The starting design was an antibody Fv that sat across strands, loops and a helical stretch of a cystatin-A2-like protein from Comatulida. None of these antibodies was made or tested; the structures and binding effects are all computed.

The target sequence: MAADIQTAEASMMMCTLTNTQESNNEIQSMMNEVRCKAEQAVGRSFTHYEATQFATQLVNGVNYFVKVRTEENNYIHMKIHKVFGGDVTFTCLVDNKAKSDEILYF

The starting Fv: VH: QVQLKESGPGLVAPSQSLSITCTVSGFSLTSNIVHWVRQPPGKGLEWLGVIFSNDYADYNSALMSRVSISKDNSKSQVFLKMKSLQTDDTAMYYCARIYTGSDGVLLGMDYWGQGTSVTVSS VL: QAVVTQESALTTSPGETVTLTCRSSTGAVANAYYANWVQEKPDHLFTGLIGGNSIRLPGVPARFSGSLIGDKAALTITGAQTEDEAIYFCALVDIYRYVFGGGTKLTVL

This is the structural model for those sequences.
Amino acid sequence: MAADIQTAEASMMMCTLTNTQESNNEIQSMMNEVRCKAEQAVGRSFTHYEATQFATQLVNGVNYFVKVRTEENNYIHMKIHKVFGGDVTFTCLVDNKAKSDEILYF
Amino acid sequence: QVQLKESGPGLVAPSQSLSITCTVSGFSLTSNIVHWVRQPPGKGLEWLGVIFSNDYADYNSALMSRVSISKDNSKSQVFLKMKSLQTDDTAMYYCARIYTGSDGVLLGMDYWGQGTSVTVSS
Amino acid sequence: QAVVTQESALTTSPGETVTLTCRSSTGAVANAYYANWVQEKPDHLFTGLIGGNSIRLPGVPARFSGSLIGDKAALTITGAQTEDEAIYFCALVDIYRYVFGGGTKLTVL
Repeated sequence: MAADIQTAEASMMMCTLTNTQESNNEIQSMMNEVRCKAEQAVGRSFTHYEATQFATQLVNGVNYFVKVRTEENNYIHMKIHKVFGGDVTFTCLVDNKAKSDEILYF
Repeated sequence: QVQLKESGPGLVAPSQSLSITCTVSGFSLTSNIVHWVRQPPGKGLEWLGVIFSNDYADYNSALMSRVSISKDNSKSQVFLKMKSLQTDDTAMYYCARIYTGSDGVLLGMDYWGQGTSVTVSS
Repeated sequence: QAVVTQESALTTSPGETVTLTCRSSTGAVANAYYANWVQEKPDHLFTGLIGGNSIRLPGVPARFSGSLIGDKAALTITGAQTEDEAIYFCALVDIYRYVFGGGTKLTVL
């Protein structure tokens, strides 16, 4: 688990995220495009791969912070980027999250 | 020093086309985003569209059949074109830059041009 | 497209705290939008104040603050000054698509 957000900069960046929203088919479709890179980053294959919740951040494109269930009782938080008029790319992830863990800026 | 300046035709006849140029200085169009907004006389603001640094553009859905936005990065110019003008297209037309904060976050329109007046009349 | 609604006019006095509000016809602002605030002074002088609901843009005085209150976005001027007399536009931003409110005329007497 990454350290809790404790800096003034990290707290300000949290304000740039939308409220957490429930996932949908569009979110799941984007996450499917980057599944292989997420599995490579954690060094394992996922038994599940369900986006459950997300938040967004407007950059040059959109950053998505997505809570993904990867096992019956394990989640990851994934950061991906979608270029307007272009592709989805994998940025990074935080492994070993619980269902109740809040989506935070990372 | 960041500046934006609109230049347009002033007077346009109905059914004709409008071209407005936004000339920018103090920042690069290859790393910045520009929006177009208009204000009819005595009324509020209406968003027209945006052009991103990678040339992707998008528009107000009510106007998208009549509006296009393009740019020339080397000339520091952004172009607004509208076709099939009518009298209710009479307005002040503005370009505005998006402030980019920490970590590339797009926050809001910090610098606006002075505006250019367009009157649509026979 | 959502309709964005603001008070048409408000009056305050120097030194007072005043709050302008902004609501969407389609539901709570926080669920779908970022709020932005823009100031218009005479001769069409437009200046951005707040983006991302609550973040002051560079050069904006600290007396201006943005927030989400209930279903609405709010601009609060803490200790209003006579030069704050202006028209204030809210914009609700769906990703990058702006929808402006009708503007609030603030009078400072």

With each chain numbered sequentially, heavy-chain L106 in CDR-H3 made a backbone-to-backbone hydrogen bond with target L58 and lay against L58 and V59. Heavy-chain V105 rested on target T16 and Q57, while heavy-chain D103 hydrogen-bonded to target Y105. Heavy-chain F52 and Y56 and light-chain I95 and Y96 gathered around target F84, and light-chain Y34 lay against target T16 and T18.

I'd call Y to K at light-chain position 34 a predicted winner for binding the target. The CDR-L1 tyrosine had hydrogen-bonded to the backbone of target T16 and T56; lysine stayed against T16 but bonded to the backbone of C15 and L17. Those residues lie where a helix ends, and exposed carbonyls there would plausibly suit a flexible, positively charged donor. This variant became the baseline.

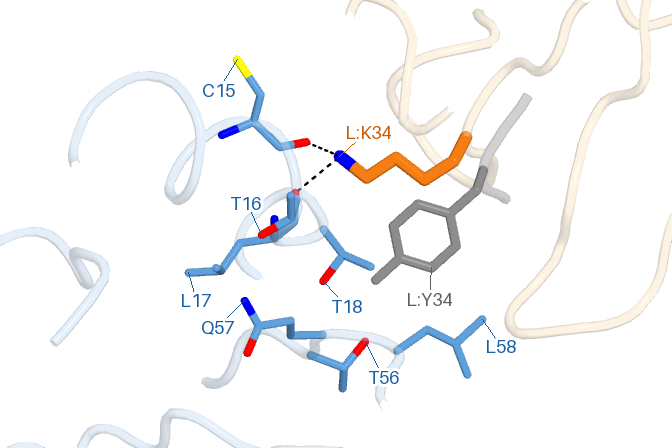
Y to K at light-chain position 34 beside target C15, T16, L17 and T56, with the old side chain gray, the new one orange and the target blue. These views use one predicted model apiece and draw its polar contacts as dashes; some don't hold up in repeat predictions, and the text doesn't count them.

When it came to Y to T at light-chain position 96, predicted binding stayed about where it was. Threonine kept the tyrosine's contact with target F84, suggesting that this CDR-L3 position did not need a ring. Elsewhere, heavy-chain D103 traded target M13 for a salt bridge with K79, and light-chain I55 shifted from target M12 to C15. The baseline was unchanged.

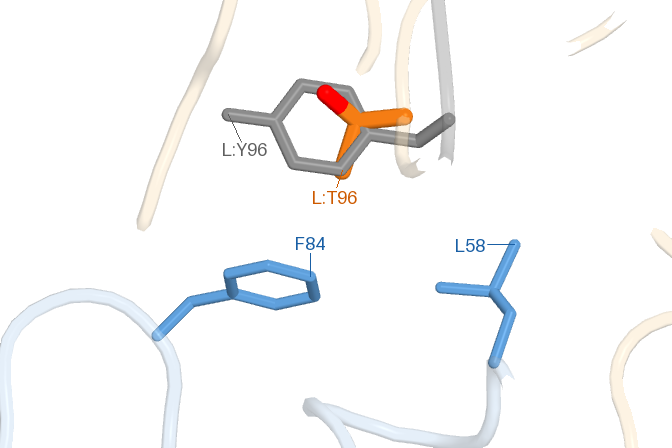
Y to T at light-chain position 96, with target L58 and F84.

One would expect the variant with S to D at light-chain position 54 to bind more weakly than the baseline. The CDR-L2 serine had grazed target C15, whereas aspartate found no lasting partner. Heavy-chain D103 also lost its hydrogen bond to target Y105, and light-chain I55 came off target M12. An unpaired charge may have unsettled this edge, and serine stayed.

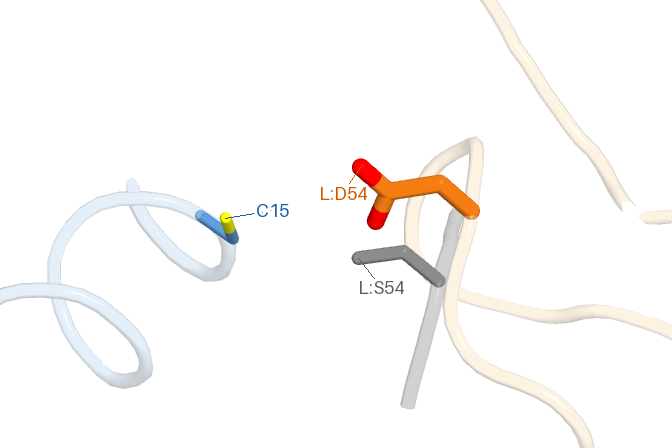
S to D at light-chain position 54, with target C15.

The next variant combined Y to F at heavy-chain position 56, L to V at heavy-chain 106, A to D at light-chain 30 and Y to W at light-chain 96, and I'd call it a loser for predicted binding. Heavy-chain F56 kept target F84 but lost G85, while heavy-chain V106 preserved the leucine's contacts. Light-chain D30 hydrogen-bonded to target N19, as the alanine backbone had, and light-chain W96 reached target L58 as well as F84. No single mutation could be blamed, and none was kept.

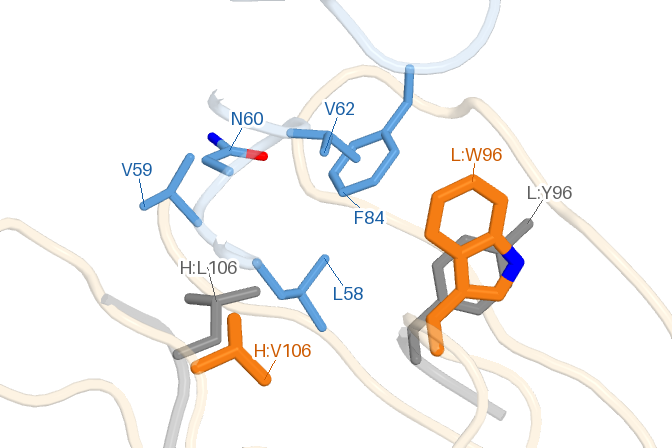
L to V at heavy-chain position 106 and Y to W at light-chain position 96, with target L58, V59 and F84.

With Y to R at light-chain position 96, modelled binding hardly moved. Arginine lay against target F84 as tyrosine had, and heavy-chain D103 again exchanged target M13 for a salt bridge with K79. The position seemed to tolerate quite different chemistries. Tyrosine remained in the baseline.

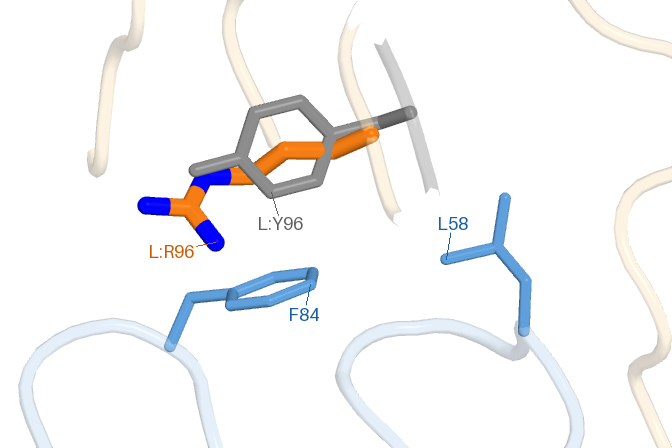
Y to R at light-chain position 96, with target L58 and F84.

Changing I to W at light-chain position 55 would be expected to weaken binding. Isoleucine had rested on target M12, and tryptophan spread over M12, M13 and T16. The broader contact did not explain the loss, though the rigid ring may have fitted awkwardly against the helix. The mutation was dropped.

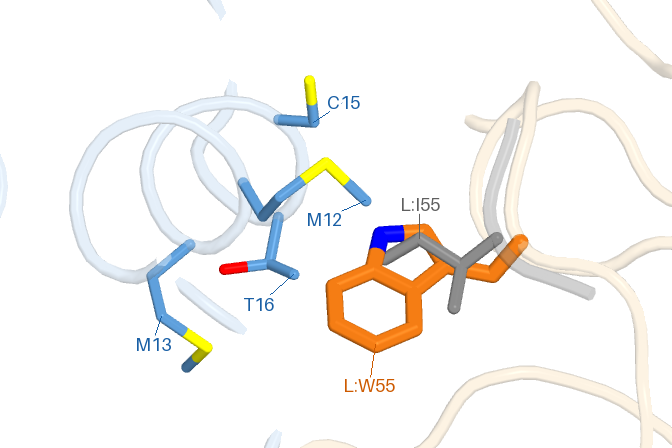
I to W at light-chain position 55, with target M12, M13 and T16.

I'd count V to F at heavy-chain position 105 as a predicted loss for binding. Valine had bridged target T16 in the helix and Q57 in the strand; phenylalanine kept T16 but left Q57 for M13. Light-chain K34 gained target T18, yet heavy-chain D103 lost its bond to target Y105 and light-chain I55 lost target M12. The ring was probably too bulky for this space, and valine stayed.

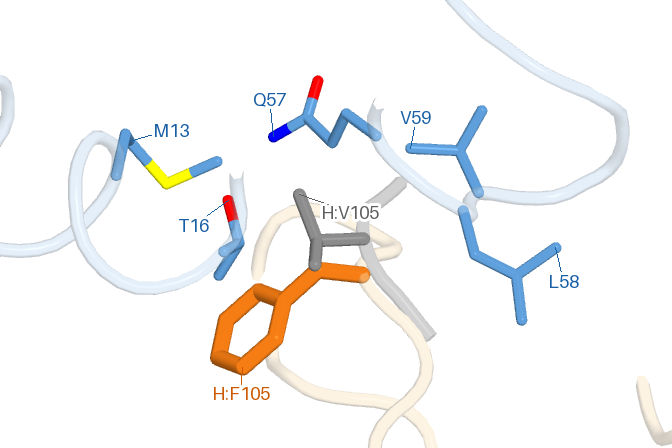
V to F at heavy-chain position 105, with target M13, T16 and Q57.

As for I to P at light-chain position 95, computed binding was essentially unchanged. Isoleucine had only brushed target L58, V62 and F84 in the baseline. Proline brushed L58 alone, and light-chain Y96 settled against that same leucine. There was apparently little to lose here, and the baseline stood.

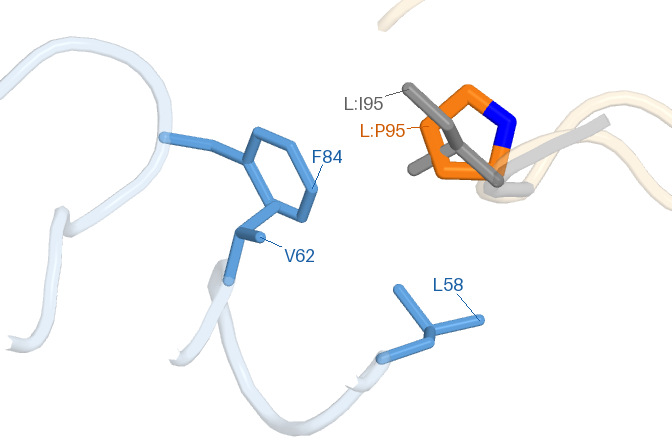
I to P at light-chain position 95, with target L58, V62 and F84.

A variant with I to V at heavy-chain position 33, G to V at heavy-chain 104, K to S at light-chain 34 and Y to F at light-chain 96 would be expected to bind less tightly. Heavy-chain V33 lost a faint contact with target N60, heavy-chain V104 skimmed the target as glycine had, and light-chain F96 added target L58 to F84. Light-chain S34 gave up all the lysine's contacts, including the bonds to target C15 and L17. That made the short serine my main suspect, although its effect was not isolated. The set was discarded.

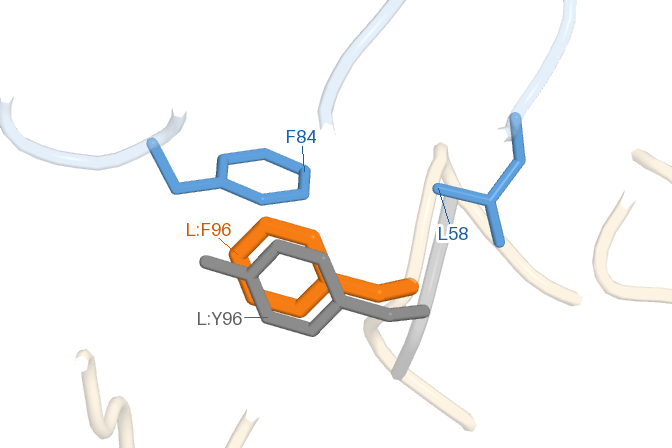
Y to F at light-chain position 96, with target L58 and F84.

I'd call L to F at heavy-chain position 106 a loser for modelled binding. The backbone bond to target L58 survived, and the ring added N60 and F84 to the leucine's contacts with L58 and V59. Light-chain K34 and Y96 also gained target L17 and L58, respectively. These gains left the result unexplained, unless the ring crowded the middle of the interface. Leucine was retained.

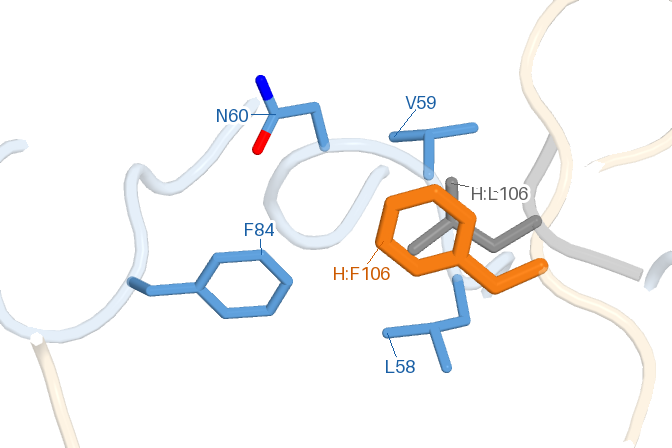
L to F at heavy-chain position 106, with target L58, V59, N60 and F84.

When it came to F to W at heavy-chain position 52, predicted binding got better. Both rings lay against target F84, and the only other difference was that heavy-chain D103 came off target M13. The larger indole may have covered F84 more fully, though the contacts alone did not show why it helped. This CDR-H2 mutation joined light-chain K34 in the baseline.

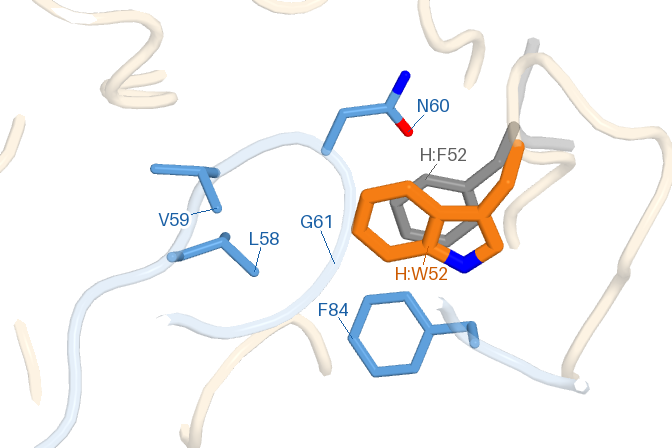
F to W at heavy-chain position 52, with target N60, G61 and F84.

One would expect the variant with N to G at light-chain position 31 to bind about as tightly as the baseline. Asparagine had scarcely reached target N19, and glycine formed a backbone-to-backbone hydrogen bond with it. Neighbouring light-chain A30 lost its own bond to that residue, so gain and loss may have cancelled. The variant was set aside.

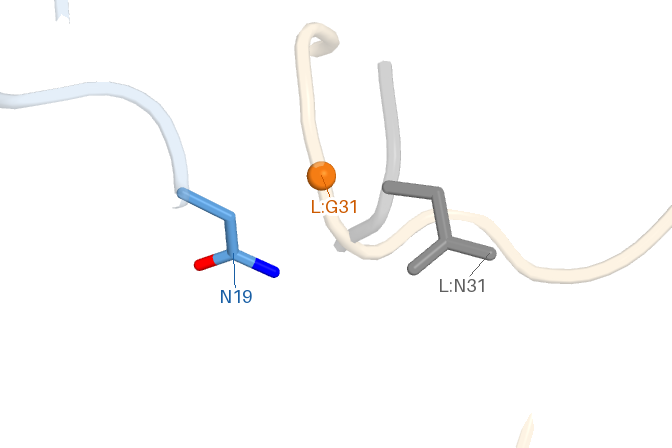
N to G at light-chain position 31, with target N19.

I'd call D to Q at light-chain position 94 neutral for predicted binding. Neither side chain held any lasting contact with the target, which probably explained why removing the charge mattered little. Heavy-chain W52 picked up target N60 without evident benefit, and aspartate stayed.

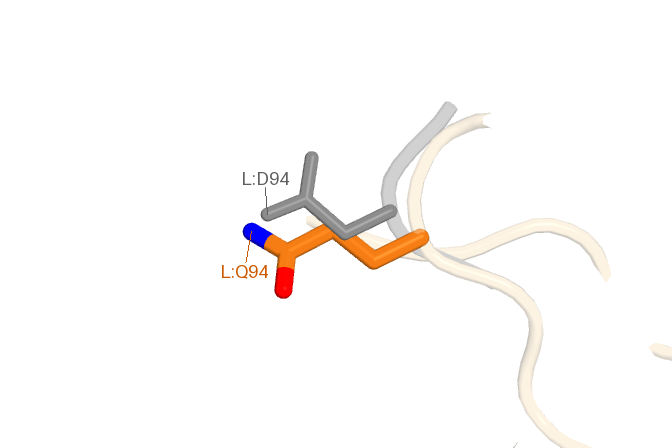
D to Q at light-chain position 94, with no target residue near enough to draw.

With S to N at heavy-chain position 102, computed binding stayed roughly level. Both small polar side chains merely grazed target M13, suggesting a peripheral role for this part of CDR-H3. The baseline kept serine.

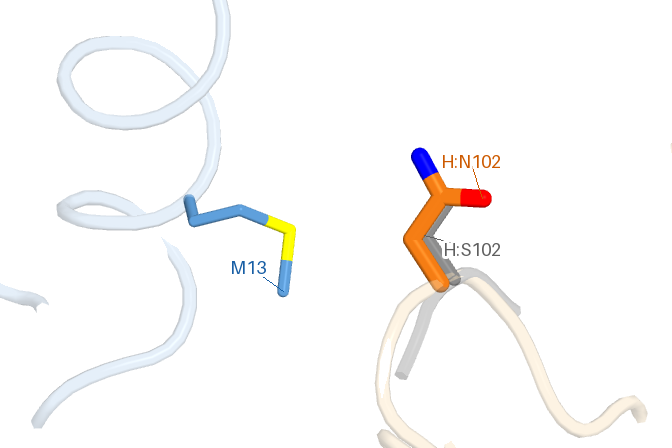
S to N at heavy-chain position 102, with target M13.

Combining N to M at heavy-chain position 54, L to Q at heavy-chain 106, A to T at light-chain 30 and Y to F at light-chain 96 would be expected to weaken binding greatly. The complex could not be modelled reliably, so there were no new contacts to read. Methionine lacks the amide of heavy-chain N54, which had bonded to the backbone of target F84, and glutamine would put a polar group against hydrophobic target L58 and V59. Either could have hurt, but the mutations could not be separated, and all were dropped.

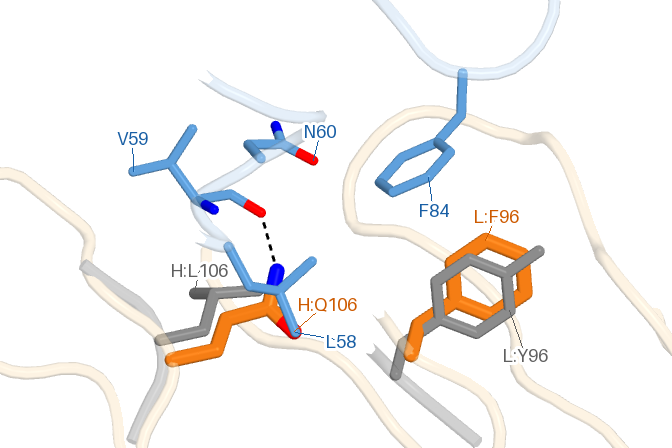
L to Q at heavy-chain position 106 and Y to F at light-chain position 96, with target L58, V59 and F84.

I'd call the reversion of K to Y at light-chain position 34 a heavy loser for predicted binding. Tyrosine lay against target T18 and hydrogen-bonded to the backbone of T16 and T18, but the lysine's bonds to C15 and L17 were gone. This strengthened the inference that the helix end preferred an ammonium group to a phenol. Lysine stayed.

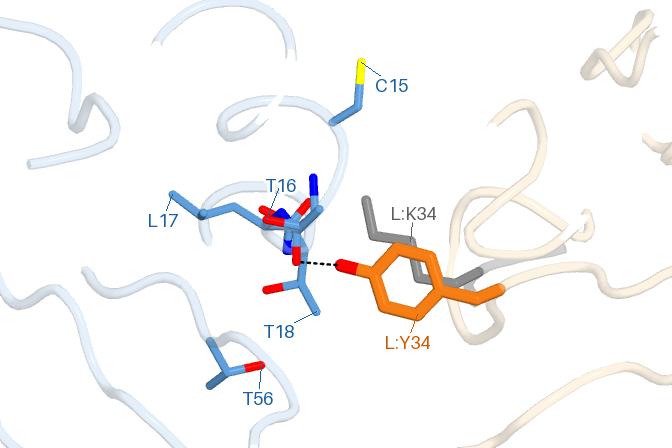
K to Y at light-chain position 34, with target C15, T16, L17 and T18.

When it came to D to G at heavy-chain position 55, together with N to G at light-chain 31, I to Y at light-chain 95 and Y to G at light-chain 96, predicted binding improved. Heavy-chain position 55 had no stable target contact before or after, and light-chain G31 again bonded to the backbone of target N19. Light-chain Y95 settled onto target V62, which isoleucine had only brushed, while light-chain G96 gave up target F84 and just grazed L58. Removing one ring may have made room for its neighbour to reach the hydrophobic strand surface. Only light-chain G31 had been tried alone, with little effect, so the credit belonged to the set, which was carried forward whole.

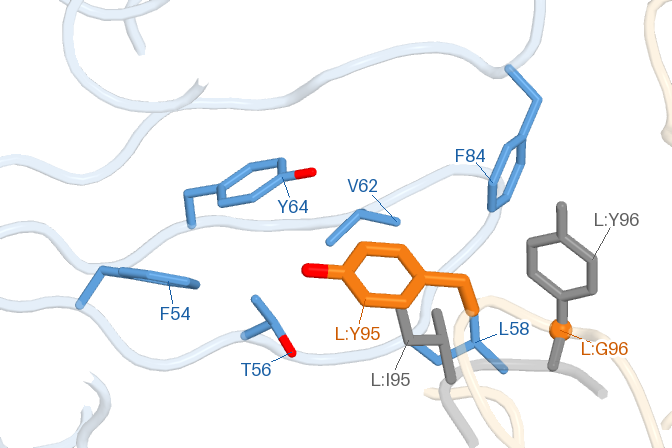
I to Y at light-chain position 95 and Y to G at light-chain position 96, with target L58, V62, Y64 and F84.

That variant was the best overall, with a confidently modelled interface and far better predicted binding than the start. It carried heavy-chain W52 and G55 and light-chain G31, K34, Y95 and G96.

The final Fv: VH: QVQLKESGPGLVAPSQSLSITCTVSGFSLTSNIVHWVRQPPGKGLEWLGVIWSNGYADYNSALMSRVSISKDNSKSQVFLKMKSLQTDDTAMYYCARIYTGSDGVLLGMDYWGQGTSVTVSS VL: QAVVTQESALTTSPGETVTLTCRSSTGAVAGAYKANWVQEKPDHLFTGLIGGNSIRLPGVPARFSGSLIGDKAALTITGAQTEDEAIYFCALVDYGRYVFGGGTKLTVL

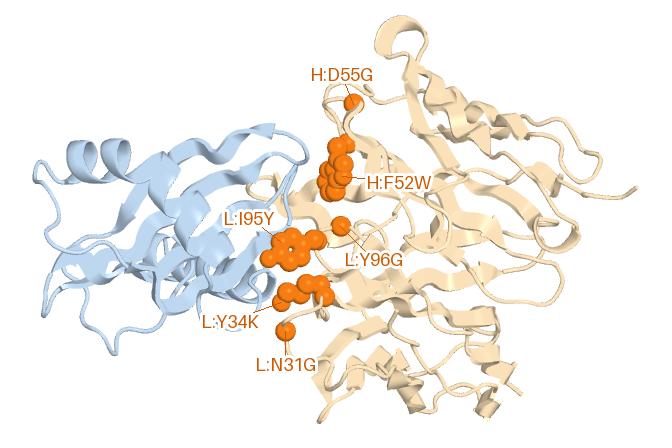
The whole final complex, with the target pale blue, the antibody pale orange and side chains that differ from the start as orange spheres.

For this target, the predictions favored lysine at light-chain 34, bonding to the backbone of target C15 and L17, and tryptophan at heavy-chain 52 against target F84. They favored moderate aliphatic side chains in CDR-H3: heavy-chain V105 between target T16 and Q57, and heavy-chain L106 on target L58 and V59 with its backbone bond intact. Around these, the best model kept hydrogen bonds from heavy-chain S53, N54 and D103 to target N60, F84 and Y105, respectively, and from the light-chain A30 and G31 backbone to target N19. Light-chain Y95 on target V62, with glycine beside it, was favored as part of a combination, while light-chain 96 accepted varied side chains. The predictions argued against aromatic bulk at heavy-chain 105 and 106 or light-chain 55, aspartate at light-chain 54, and giving up light-chain K34. Touching more of the target did not by itself improve predicted binding.